# Designing a minibinder for a Paenibacillus HU protein

A proline sits at the start of a short helix in this HU family DNA-binding protein from Paenibacillus, surrounded by valine and leucines, with lysines and arginines farther out. The binder is a three-helix protein of 94 residues.

Target sequence: MNKQELINRVVEKTGLTKKDAATVVEAVFTTINETLVTGEEVSITGHGKYAVRERAARTGVNPLLLKELKEKGVDPETAKAQASIQIEACKTVGWKPAKAVKQMLK

Starting binder: SREEAVLAELRSLSAQMDALVARMRRVVREREESDAPDPLEHARDAELARLLREAVAINVKQVDLATYQSDRVEDLMIPLYRKSQAFYDLLDQF

Modelled complex:
């Protein structure tokens, strides 16, 4: 379901004009996005909670690739560099569904 | 020997990651048993941050050992990598 299909379903549920439903739906998600960008949570009873988490930078090495490179004769430092994974620090947004929603999926 | 020291360190890191996975599974379980936002979610966020820092520290040590070329070391690196992926899969639920 894309935004346009969502708006059409809101028209069906509310009897609003398509123009008014589009305005309201866009305002709701814009407000949610703006709130999350400041780091503030959005909690909606019956639907769930949106939260922002900071993720630390991650590092690792894929030992299966490391083994493959060793077997091909790649020197240890080059093999480590090629098999290394660097994931930059970032922010992520999570949605925790309300209990009612989780129960509907059981 | 140096190889035995590396193997011992990898076994220790693997056990530490097992402990972190177990702690993360408890945090996931406790979340599913609670539906309401409350002040305790901030304490949970702090615990998640600590668990992540500990997991990253283990992975940094794993990376430091990655240049030691030994079939026995490789055999211990694989399960540690898989346990680390399990930890991050659990973290991604939050």
């Amino acid at each position: 379901m894309n935004k346009q299909e969502l708006i059409n379903r809101v028209v069906e549920k509310t009897g609003l004009t398509k123009k008014d439903a589009a305005t309201v739906v866009e305002a709701v998600f814009t407000t949610i996005n703006e709130t999350l960008v400041t780091g503030e949570e959005v909690s909606i009873t019956g639907h769930g909670k949106y939260a922002v988490r900071e993720r630390a930078a991650r590092t690792g090495v894929n030992p299966l690739l490391l083994k493959e490179l060793k077997e091909k004769g790649v020197d240890p430092e080059t093999a480590k560099a090629q098999a290394s994974i660097q994931i930059e620090a970032c922010k992520t947004v999570g949605w925790k569904p309300a209990k009612a929603v989780k129960q509907m999926l059981k | 020997s140096r190889e035995e020291a590396v193997l011992a360190e990898l076994r220790s890191l693997s056990a530490q990651m097992d402990a972190l996975v177990a702690r993360m599974r408890r945090v996931v379980r406790e979340r599913e048993e609670s539906d309401a936002p409350d002040p305790l979610e901030h304490a949970r966020d702090a615990e998640l941050a600590r668990l992540l820092r500990e997991a990253v520290a283990i992975n940094v040590k794993q990376v430091d050992l990655a240049t030691y070329q030994s079939d026995r070391v490789e055999d211990l690196m694989i399960p540690l990598y898989r346990k680390s992926q399990a930890f991050y899969d659990l973290l991604d639920q939050f």

Each mutant is compared with its parent, the best design so far. All structures and shifts in binding are computed predictions, unconfirmed by measurement.

## The patch around target P63

What does V63A do in the binder's second helix? It is predicted to be harmful, so the parent stays. Binder V63 rests against target G60 and V61. Alanine may be too short to fill that space, though the mutant cannot be placed reliably enough to tell.

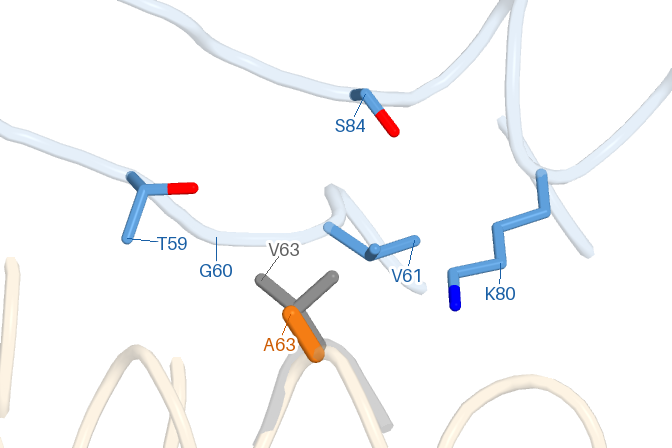
Binder mutation V63A, with the old side chain gray, the new one orange, and target T59, G60, V61, K80 and S84 blue. Here and below, any dashes link polar atoms that lie close in one sampled model; the description keeps to bonds found in a majority of the models.

How do Y81Q and Q85D fare together in the third helix? The pair is strongly disfavored by the calculation and is dropped. Binder Y81 covers target V61, N62 and P63, while binder Q85 has no lasting partner. The mutant loses a ring and gains a negative charge, but it yields no dependable model, and neither mutation can be singled out.

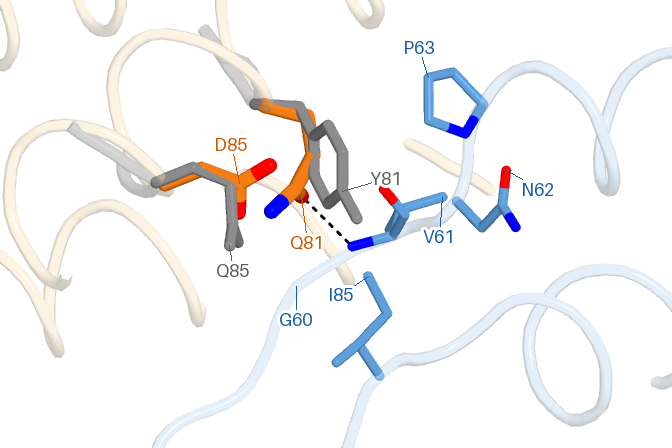
Binder mutations Y81Q and Q85D, with target V61, N62, P63 and I85.

## The flanking strand and helix

What if L52E puts an acid in the second helix? It is predicted to be helpful, and this mutant becomes the parent. The leucine lies against target R55 and A56, whereas glutamate touches A56 and hydrogen-bonds to its backbone. A flexible polar side chain probably suits this strand, whose backbone offers polar partners.

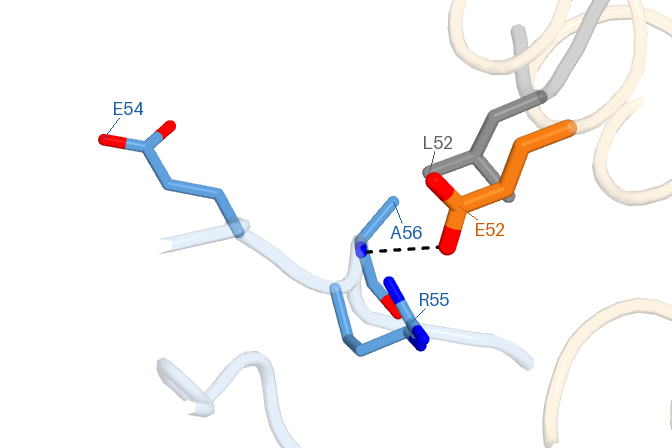
Binder mutation L52E, with target E54, R55 and A56.

What comes of pairing L48V in the second helix with E74L in the third? The pair is favored by the calculation, and both are carried forward. Binder position 48 gives up a glancing touch on target R53. Binder position 74 trades a salt bridge with target K70 for contact with target L66, while staying against K67. Leucine meeting leucine is a plausible benefit, but neither mutation is tested alone.

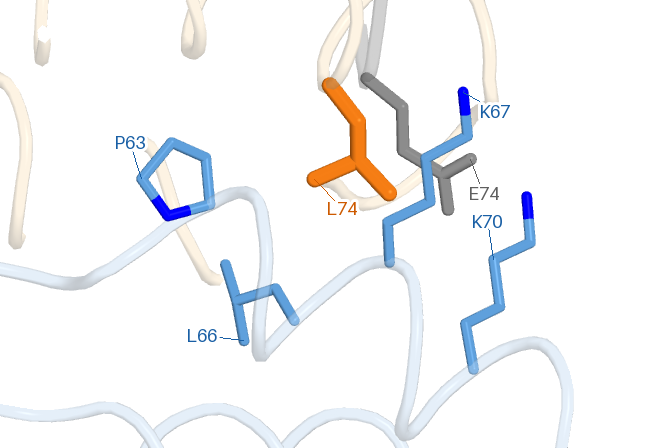
Binder mutation E74L, with target P63, L66, K67 and K70.

## The binder's loops and neighboring helices

Does E32S, in the first helix, change anything? It is predicted to be harmless, and with no gain the parent stays. Binder residue 32 hydrogen-bonds to target K102 through its own backbone, which serine also supplies.

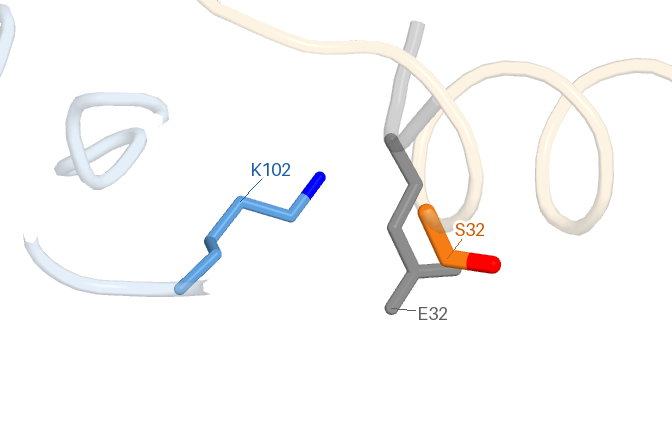
Binder mutation E32S, with target K102.

What about Q69M, in the loop after the second helix, together with Y81Q? The pair is predicted to be harmless but is not kept. Methionine loses glutamine's hydrogen bond to the backbone of target P76 and nestles among target L66, K70, P76 and A79. Binder Q81 touches only target P63, where tyrosine also reaches V61, N62 and I85. The effects may each be small, or they may cancel.

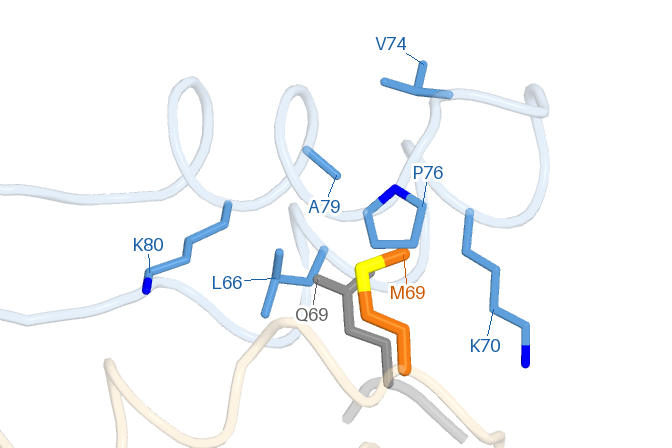
Binder mutation Q69M, with target L66, K70, P76 and A79.

How does the binder take E52F with D71K, at the start of the third helix? The combination is predicted to be very harmful and is dropped. In the parent, binder E52 bonds to the backbone of target A56, and binder D71 forms a salt bridge with target K70. Phenylalanine's side chain cannot make that bond, and lysine would face a like charge. Either could matter, but the mutant has no trustworthy structure to check.

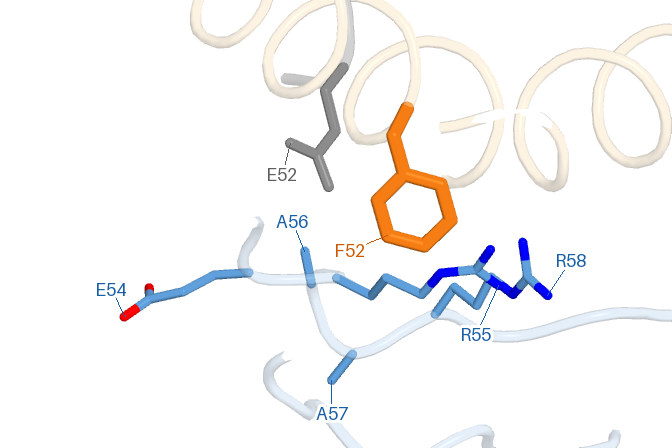
Binder mutation E52F, with target R55, A56 and R58.

What happens when E32D shortens the acid in the first helix? It is predicted to be harmless, and the parent is retained. The backbone bond to target K102 survives, as it does with serine, suggesting that this side chain matters little.

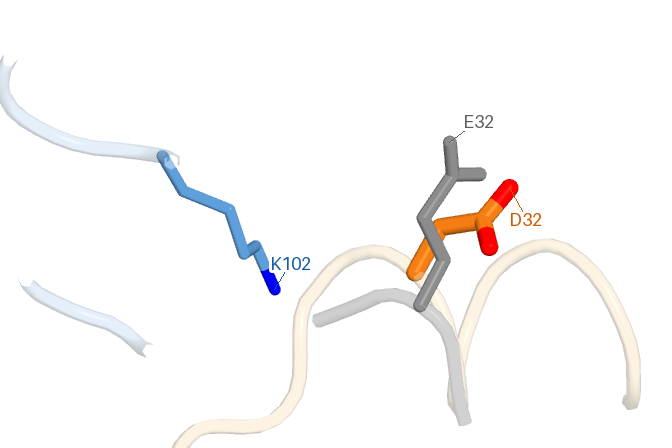
Binder mutation E32D, with target K102.

And P37D, in the loop after the first helix? It is predicted to be helpful and joins the parent. Proline has no stable contact, whereas aspartate hydrogen-bonds to the backbone of target K99. Binder A36 also settles against target G48 and forms a backbone-to-backbone bond with target P97, although binder E41 loses its salt bridge to target K49. Removing the rigid proline may let the loop fit more closely.

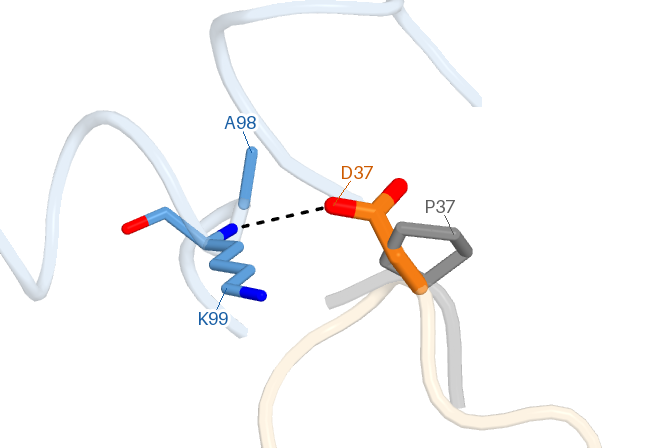
Binder mutation P37D, with the old binder laid onto the new pose beside target A98 and K99.

What does L91E bring to the end of the third helix? It is predicted to be neutral and is not adopted. Leucine leans on target R55 and bonds to it through the binder backbone, while glutamate forms salt bridges with target R53 and R55. Binder D45 meanwhile loses its own bridge to R53, so the new pairings may partly just replace old ones.

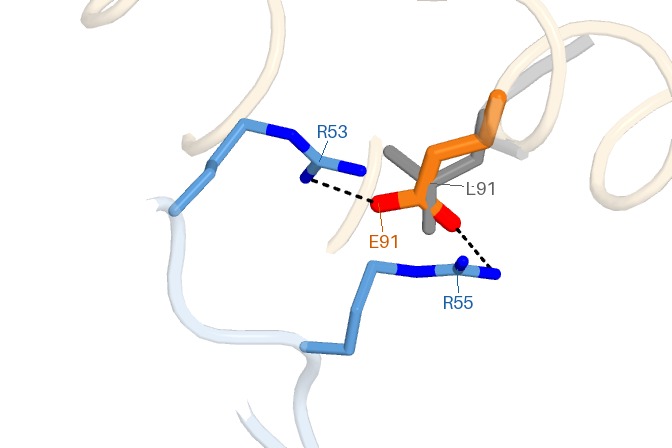
Binder mutation L91E, with target R53 and R55.

Does lengthening a second-helix acid with D64E matter? It is predicted to be harmless, and the parent stays. Either acid only grazes target K80, so the added reach brings no new interaction.

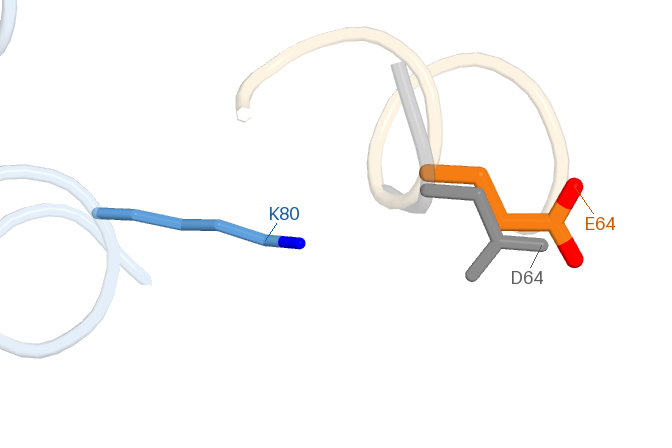
Binder mutation D64E, with target K80.

What if S70W puts a large ring in the loop before the third helix? This is also predicted to be harmless and is left behind. Tryptophan, like serine, merely brushes target K70, so its bulk seems to go unused.

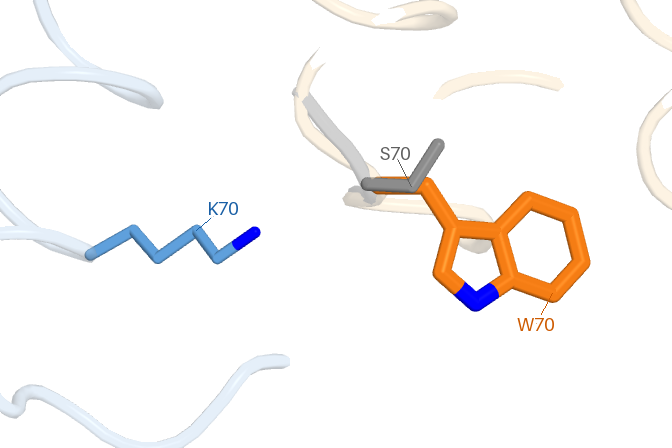
Binder mutation S70W, with target K70.

## The faces toward target P63 and A56

How does Y81Q fare alongside R31A in the first helix? The pair is predicted to be harmless, and the parent is unchanged. Alanine removes a positive charge near target R53 and K96, but also gives up packing and a backbone bond with K96, perhaps an even trade. Binder Q81 again keeps only target P63.

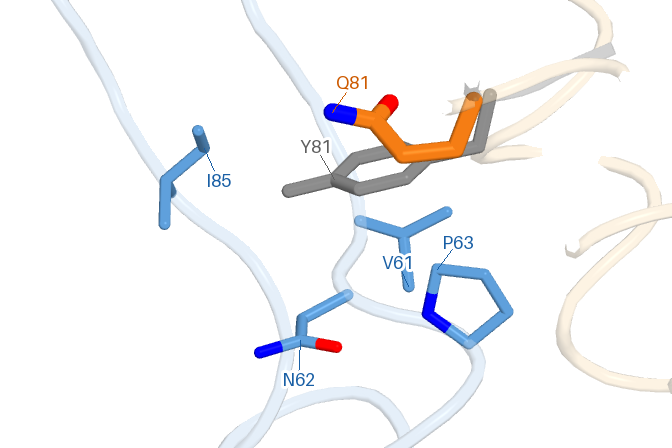
Binder mutation Y81Q, with target V61, N62, P63 and I85.

What happens when E52Q swaps the acid for an amide? It is predicted to be neutral, so glutamate stays. Glutamine keeps the bond to the backbone of target A56 and adds one to that of target E54. The negative charge therefore appears dispensable.

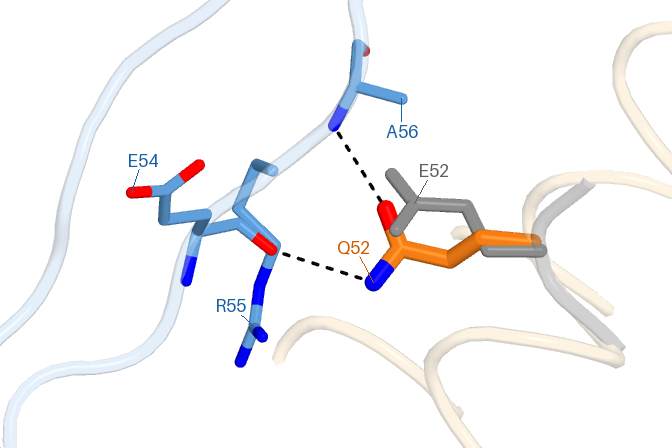
Binder mutation E52Q, with target E54, R55 and A56.

What about E52Y combined with S70G? The pair is disfavored by the calculation and is dropped. Tyrosine retains the bond to target A56 and reaches target R58, while glycine remains at the fringe of target K70. These contacts do not explain the setback. Elsewhere, binder V63 leaves target T59 and binder Q69 leaves target L66, so the bulky ring or a looser loop may disturb the fit.

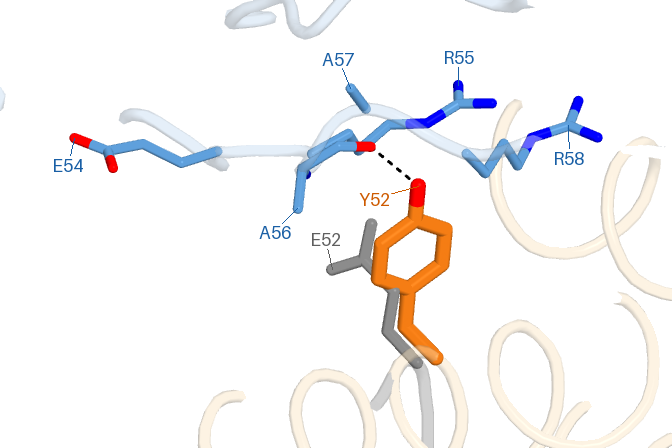
Binder mutation E52Y, with target R55, A56 and R58.

What does Y81N do by itself? It is predicted to be harmless and is not kept. Asparagine touches only target P63, giving up V61, N62 and I85, so this parent apparently does not need the ring. The earlier setback with Y81Q and Q85D may thus reflect Q85D, the combination, or a less tolerant starting binder.

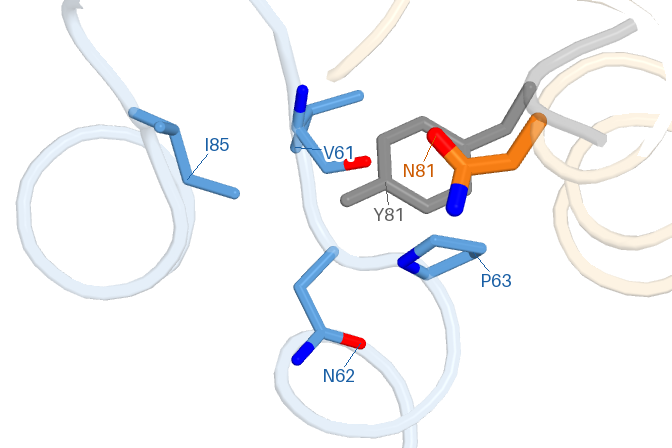
Binder mutation Y81N, with target V61, N62, P63 and I85.

## The whole interface

The best design carries P37D, L48V, L52E and E74L, and the calculation strongly favors it over the start.

Final binder: SREEAVLAELRSLSAQMDALVARMRRVVREREESDADDPLEHARDAEVARLEREAVAINVKQVDLATYQSDRVLDLMIPLYRKSQAFYDLLDQF

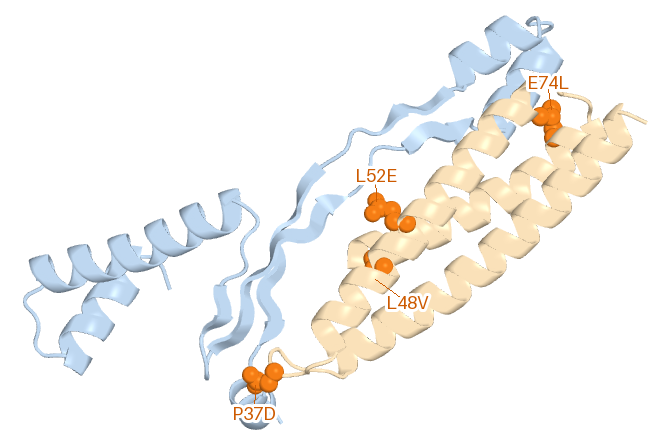
The final complex, with the target pale blue, the binder pale orange, and side chains that differ from the start as orange spheres.

The predictions favor a binder that combines nonpolar packing around the target's proline with hydrogen bonds to the target's backbone farther out. For packing, they prefer valine to alanine at binder position 63, against target G60 and V61. Binder L74 lies against target L66, though its support comes jointly with L48V. For the backbone bonds, they favor aspartate at binder position 37, facing target K99, and a flexible polar residue, glutamate or glutamine, at binder position 52, facing target A56.

Binder positions 32, 64, 81 and 91 each tolerate substitution, and neither extra salt bridges at 91 nor extra bulk at 70 brings a predicted gain. Besides shrinking binder V63, the predictions argue against an aromatic residue at binder position 52 combined with D71K or S70G, and against Y81Q combined with Q85D, without settling which member of each pair does the harm.